Student: The target is an AFG1/ZapE family ATPase from Nocardia, perhaps only one domain of it: MGARSLRAIATDGGRLVIDFFALCGVPTSAADYVALAQRFQRWEIRDVPPLSEVPPDWAMRFVNVVDVLYDADRELSLVASSALGELLRGVPGVPDISRLASRLCELSQSSPEITR
The starting binder is an 80-residue minibinder: GPPTAEVEQDGDDVIVRKIGPDGEVLVEFRPRAPLENVRAEARPNYLTVYIRKPRRPDRYLKLNLFLKGDLPTDDAYRFQ

Predicted starting complex, target first:
């Protein structure tokens, strides 16, 4: 497990609550997020700013978090610091935040029903 | 009235919206997934989007998008 000093708001019963800056504004790697995803099945990331307003490497770390959580079948809750519409808009030079959904488009070959 | 969710195709894009009671767009999200793989549910405080995983037909990415009305508004928070 690589990340040992992340400052979480709460950790309880497989749930991780953490501020965006505490998660993506520190030197971390995708391996750190993989290790965290093994411990926590439900993630809430708070105070998420518009990604156009953060350094590109912070935005890239956020994309890595989403990609890791998608691969690990984890539930993700995002609490925006401002209007959510601005949060998810793509950033030039940084992969689109909806890249996870793009991978689904490239790989999906059917239209099965979703379960609630 | 309660908020609603819309999922529609716009050219090559799929668009998910949370629509407020006055018809205003509260949230807009553009997943890159086929329309048939995207569902959304509007709740009073958030929007849930389900995106079907291509290799696991009964599995979904579940994404909850919150409108945080009680977040601190602090001008010093703005990133420079």
């Amino acid at each position: 497990m690589g990340a040992r000093s992340l400052r979480a708001i709460a950790t309880d019963g497989g749930r991780l609550v953490i501020d965006f800056f505490a998660l993506c504004g520190v030197p971390t790697s995708a391996a750190d997020y993989v290790a965290l995803a093994q411990r926590f099945q439900r993630w809430e990331i708070r105070d998420v700013p518009p990604l156009s307003e953060v350094p590109p490497d912070w935005a890239m770390r956020f994309v890595n978090v989403v990609d890791v959580l998608y691969d690990a079948d984890r539930e993700l809750s995002l609490v925006a610091s401002s209007a959510l519409g601005e949060l998810l808009r793509g950033v030039p030079g940084v992969p689109d935040i909806s890249r996870l959904a793009s991978r689904l488009c490239e790989l999906s070959q059917s239209s099965p029903e979703i379960t609630r | 009235g309660p908020p609603t969710a819309e999922v529609e195709q716009d050219g090559d894009d799929v668009i998910v919206r949370k629509i407020g009671p006055d018809g205003e767009v509260l949230v807009e999200f553009r997943p890159r997934a086929p329309l048939e793989n995207v569902r959304a549910e509007a709740r009073p405080n958030y929007l849930t989007v389900y995106i079907r995983k291509p290799r696991r037909p009964d599995r979904y990415l579940k994404l909850n998008l919150f409108l945080k009305g009680d977040l601190p508004t602090d001008d010093a928070y703005r990133f420079q």
Where do they meet?

Tutor: On the target, an exposed strand, E75 to A80, lies beside leucine-rich helices carrying L84, L88 and L100, with acidic D73 at one end. The binder's strand 6, L61 to F66, pairs with that target strand. Binder K53 and R59 form salt bridges with target D73, and binder K62 forms one with E75. Binder V27 and F29 cover L84 and L88, while R32 reaches A101 and S102. Everything here, structures and rankings alike, is computed by a prediction model; no experiment has checked it. Each step edits the incumbent, the best-ranked design so far.

Student: The first step makes two changes, R to K at position 32 and L to A at position 65. R32 packs against target A101 and S102 and shares a backbone hydrogen bond with S102; L65 sits on L78 and L88. What happens?

Tutor: The pair comes out behind in the prediction, so the incumbent stays. The variant isn't placed reliably enough to read new contacts. Alanine's smaller side chain probably covers less of the leucine surface, but the step can't separate that from the change at 32.

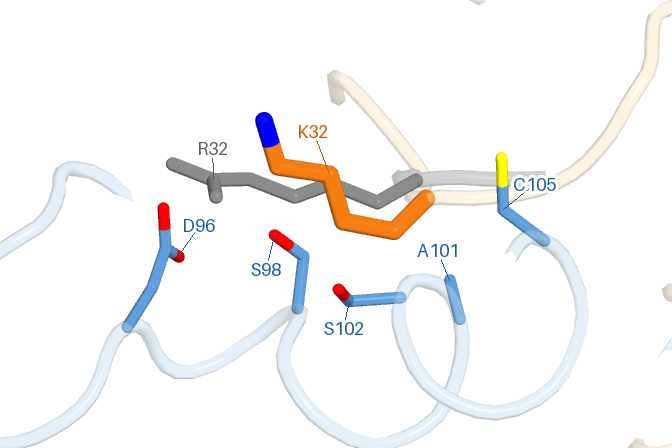
R32K, with the old side chain in gray, the new one in orange and target residues D96, S98, A101, S102 and C105 in blue. These views use one predicted model apiece and draw its polar contacts as dashes; the discussion ignores those that don't recur across predictions.

Student: Next come Y to S at position 50, R to Q at position 55 and F to L at position 66. Only F66 has steady contacts: it packs on S77, L78 and V79 and pairs with L78 through the backbone. Does losing the aromatic ring matter?

Tutor: Not visibly: the variant ranks level with the incumbent, which is kept. The binder shifts a little. L66 still packs on V79, and its backbone now bonds to both L78 and A80. Q55 just grazes C105 and E106, and S50 touches nothing steadily. Perhaps the extra backbone pairing offsets the smaller side chain.

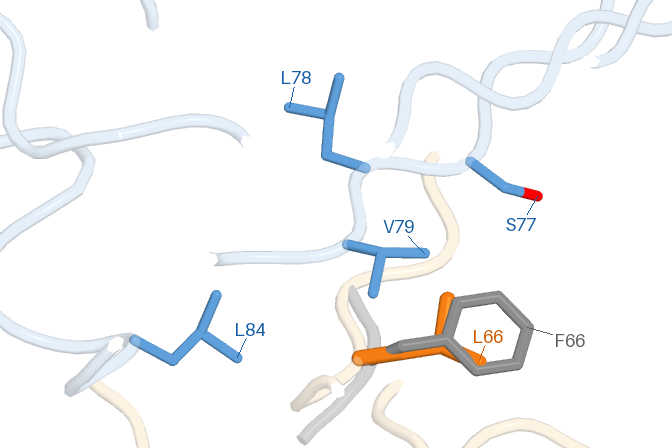
F66L, with target residues S77, L78, V79 and L84.

Student: Now R to L at position 52, which has no steady contact, and L to K at position 63, which lies against target L76 and L78. Could a lysine live there?

Tutor: The prediction doesn't favor it: this double change scores below the incumbent, which stands. No trustworthy contacts can be read for the variant. A likely reason is that K63 puts a charge against two leucines, though R52L came along and may share the blame.

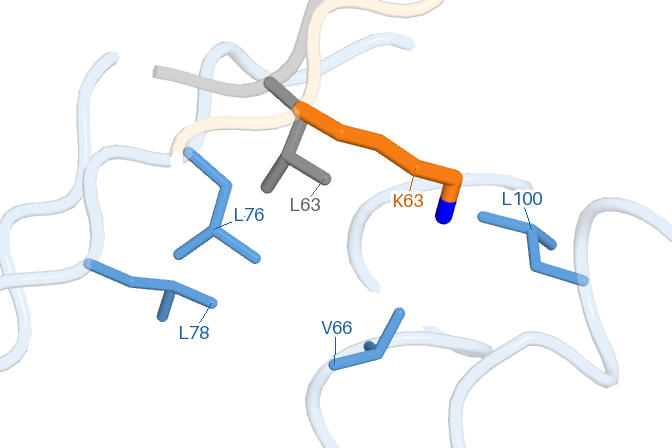
L63K, with target residues V66, L76, L78 and L100.

Student: A single change next, L to Y at position 71. The leucine is in a loop and packs on target V79. Does a larger aromatic residue do more?

Tutor: Not alone. It comes out about even, and the incumbent is retained. The binder moves slightly and Y71 finds no steady partner on the target. The lost V79 contact seems to cost little, and the contacts don't say why.

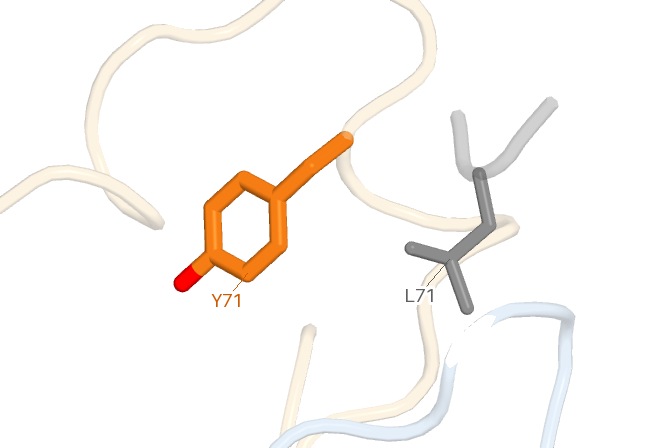
L71Y, where no target residue is close enough to be drawn.

Student: Position 65 returns, this time L to E by itself. The leucine still covers target L78 and L88. What does an acid do there?

Tutor: It ranks lower than the incumbent, which carries on. The modelled placement is too uncertain to list contacts, but the chemistry is suggestive: a negative charge is a poor match for a leucine-lined surface.

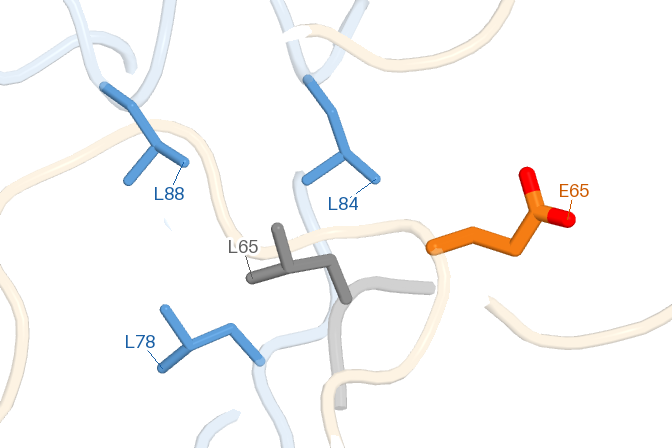
L65E, with target residues L78, L84 and L88.

Student: Three changes together: E to W at position 41, R to F at position 55 and Y to L at position 60. None of the old residues holds a steady target contact. Is there room for more greasy surface?

Tutor: The trio scores below the incumbent, so none of it is carried forward. Its contacts can't be read with confidence. All three replacements are hydrophobic, and two of them remove a charge, which may not suit these positions; which one matters is unresolved.

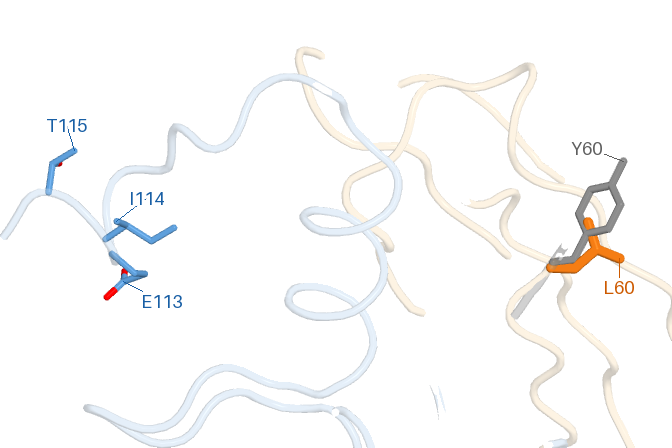
Y60L, with target residues E113, I114 and T115.

Student: Then R to M at position 59. The arginine packs on target D73 and forms a salt bridge with it. Can methionine's length make up for the charge?

Tutor: Apparently not; the variant comes out behind in the prediction and the incumbent remains. Its new contacts are unclear. Methionine is long but uncharged, so it can't form the salt bridge with D73, which is the likeliest cause.

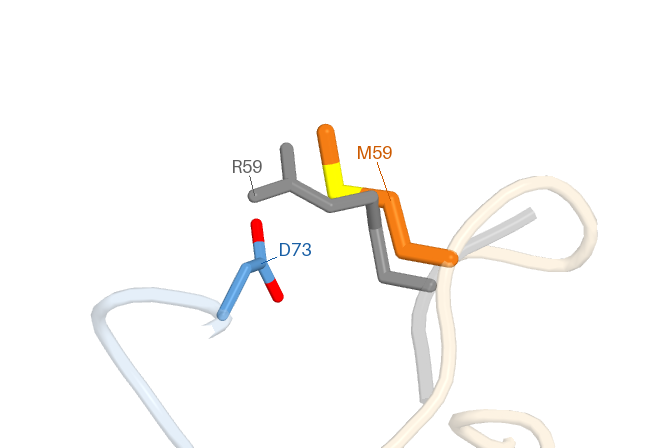
R59M, with target residue D73.

Student: What about Y to F at position 60 alone? It removes only a hydroxyl, from a residue without a steady target contact.

Tutor: Even so, it ranks lower, and the incumbent is unchanged. The variant's contacts aren't dependable, and the old ones offer no explanation. The hydroxyl may matter in some way the contacts don't show.

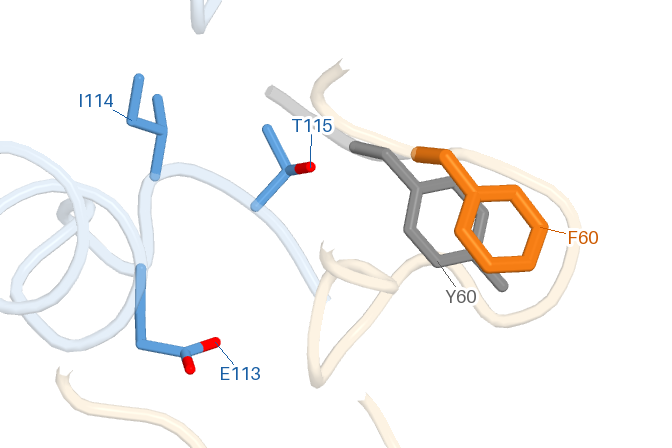
Y60F, with target residues E113, I114 and T115.

Student: The next step joins K to A at position 68, D to V at position 70 and, again, L to Y at position 71. K68 brushes V79 and A80, D70 has no steady contact and L71 packs on V79.

Tutor: This set scores above the incumbent and replaces it. Y71 now packs on target R46 and V79, A68 on S81, and V70 lightly meets V79. The binder also shifts: K53 gains a hydrogen bond to the backbone of D71, L61 reaches L69, and K62 pairs with R74 through the backbone. L71Y alone came out even, so the gain probably needs its companions, but no trial isolates them.

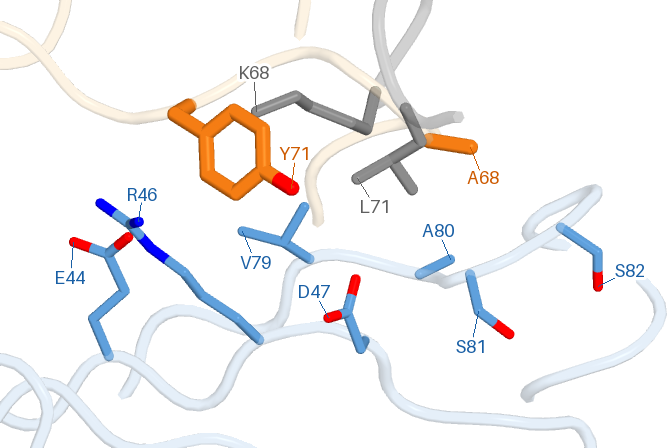
L71Y and K68A, with target residues E44, R46, D47, V79, A80, S81 and S82.

Student: On this new incumbent, R to W at position 30 and R to K at position 55. R30's backbone bonds to target S98, and R55 only skims S108.

Tutor: The pair falls far behind in the prediction, and the incumbent holds. No reliable contacts emerge. Position 55 keeps its positive charge while position 30 loses one, which makes W30 a suspect, but not a proven one.

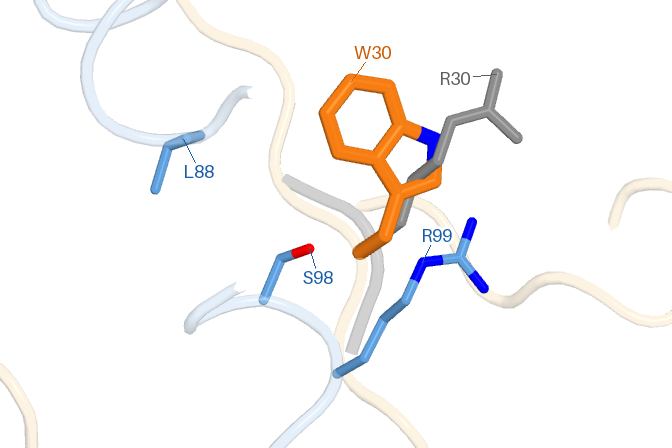
R30W, with target residues L88, S98 and R99.

Student: So try R to T at position 30 alone, a small polar residue in place of that same arginine.

Tutor: It too ranks far lower, and the incumbent stays. The contacts are again unreadable. Since the bond to S98 comes from the backbone, losing the side chain doesn't obviously break it. What threonine and tryptophan share is the absence of arginine's charge, a possible reason.

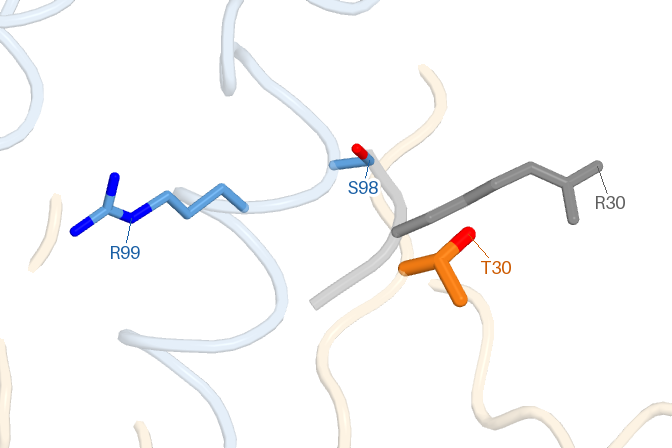
R30T, with target residues S98 and R99.

Student: Now L to P at position 67, in the loop just after strand 6. The leucine packs on target L84. Isn't proline risky?

Tutor: Here it scores far above the incumbent and takes its place. P67 still packs on L84, so the contacts don't account for the jump. Proline is stiffer than leucine, and may hold the loop in a suitable shape.

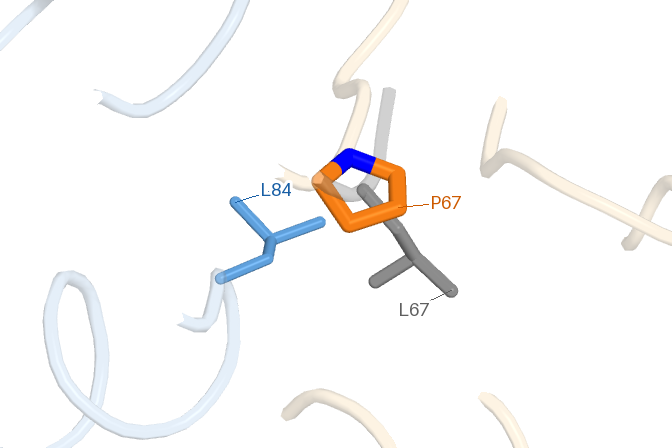
L67P, with target residue L84.

Student: Three more at once: V to L at position 27, on target L84; R to N at position 32, which packs on S102 and bonds to it through the backbone; and L to M at position 61, on L69 and Y70.

Tutor: Together they come out behind, leaving the incumbent in place. L27 keeps L84, but N32 has no steady contact, and M61 swaps L69 for L76 while keeping Y70. The binder shifts, and the backbone bonds from Y60 to D73 and from K62 to R74 disappear, as does K53's packing on D71. Asparagine's shorter side chain may reach less far, but the three changes can't be untangled.

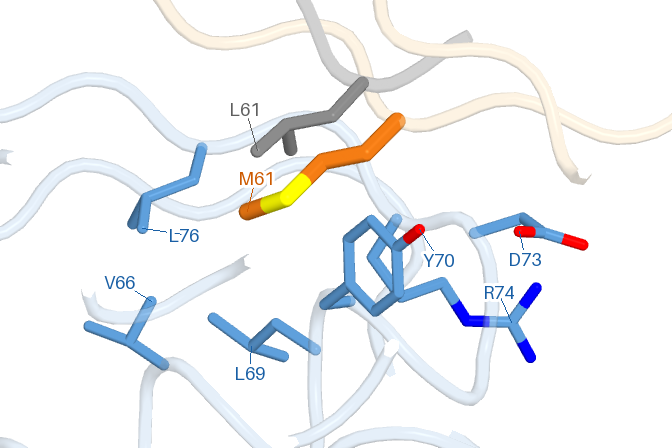
L61M, with target residues V66, L69, Y70, D73, R74 and L76.

Student: V to A at position 16 is next, on strand 2, away from any steady target contact. Should it matter?

Tutor: It does, in the prediction: the variant ranks far below the incumbent, which is kept. A16 touches nothing on the target either, but the binder shifts, V27 loses L84, and Y77 packs on target R15 instead. The smaller side chain may weaken the binder's own packing.

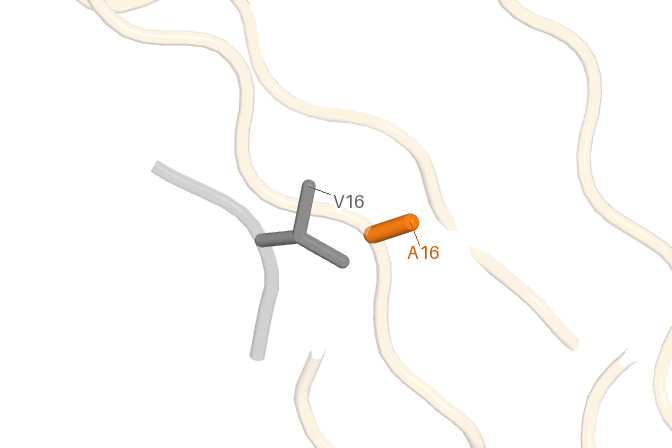
V16A, where no target residue is close enough to be drawn.

Student: And E to I at position 28? The glutamate just grazes target L88, so a greasy residue sounds attractive.

Tutor: Yet it scores far below the incumbent, which survives. I28 makes no steady contact and the binder shifts. The change swaps a charge for a hydrophobic side chain, but the contacts don't explain so large a drop.

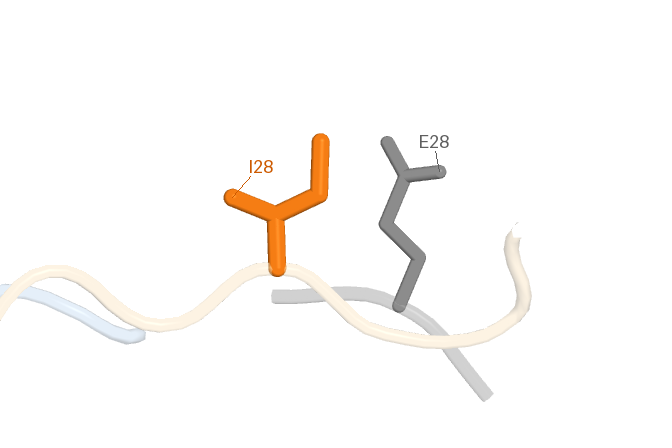
E28I, where no target residue is close enough to be drawn.

Student: Next, I to V at position 15 and F to E at position 79, neither in steady contact with the target.

Tutor: This pair comes out ahead and becomes the incumbent. Neither new residue touches the target; the one gain is R32 packing on A101. Replacing F79 removes a greasy side chain, which may help, but the contacts don't settle it or separate the two changes.

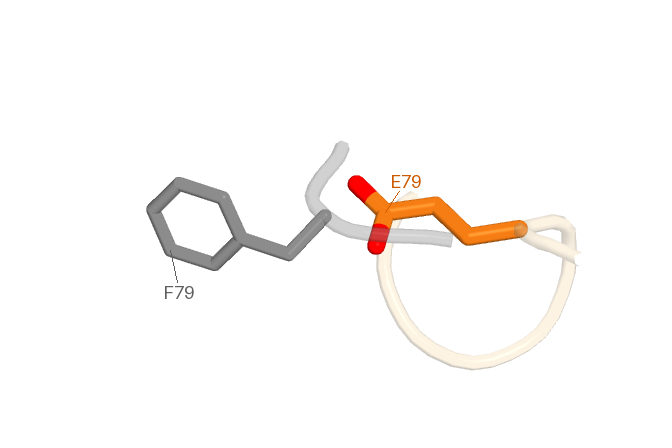
F79E, where no target residue is close enough to be drawn.

Student: Which design is best overall, then?

Tutor: That last incumbent, which ranks far above the start and has a confidently predicted interface. It carries I15V, L67P, K68A, D70V, L71Y and F79E: GPPTAEVEQDGDDVVVRKIGPDGEVLVEFRPRAPLENVRAEARPNYLTVYIRKPRRPDRYLKLNLFPAGVYPTDDAYREQ

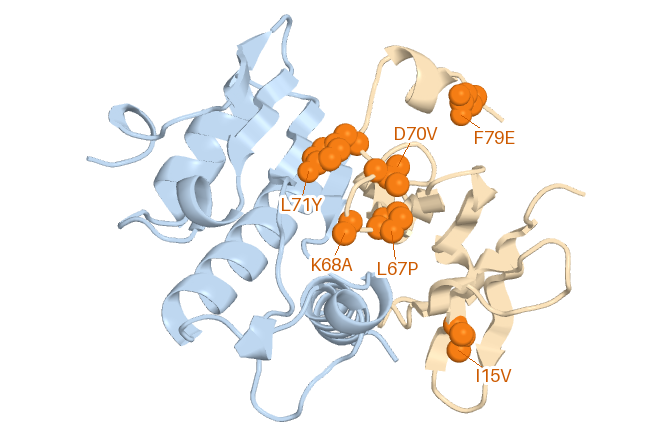
The whole final complex, with the target pale blue, the binder pale orange and the side chains that differ from the start as orange spheres.

Student: What does this target want from a binder?

Tutor: The predictions favor a strand that pairs with target residues 74 to 80, with leucines at 61, 63 and 65 facing its hydrophobic surface. Glutamate at 65 ranks lower on its own; alanine there and lysine at 63 were tested only in company. V27 and F29 extend that greasy contact to L84, L88 and I97.

Around it, the acidic residues call for positive charge: K53 and R59 for D73, K62 for E75. Losing R59's charge is costly in the prediction. Arginine is also favored at 30, for reasons less clear, and probably at 32, where both replacements came with other changes.

At the edge, proline at 67 is strongly favored, and tyrosine at 71 seems useful alongside A68 and V70. Position 66 tolerates leucine, at least in company. Avoid charges against the leucines, and don't assume that residues without target contacts are free to change: V16, E28 and Y60 all look worth keeping.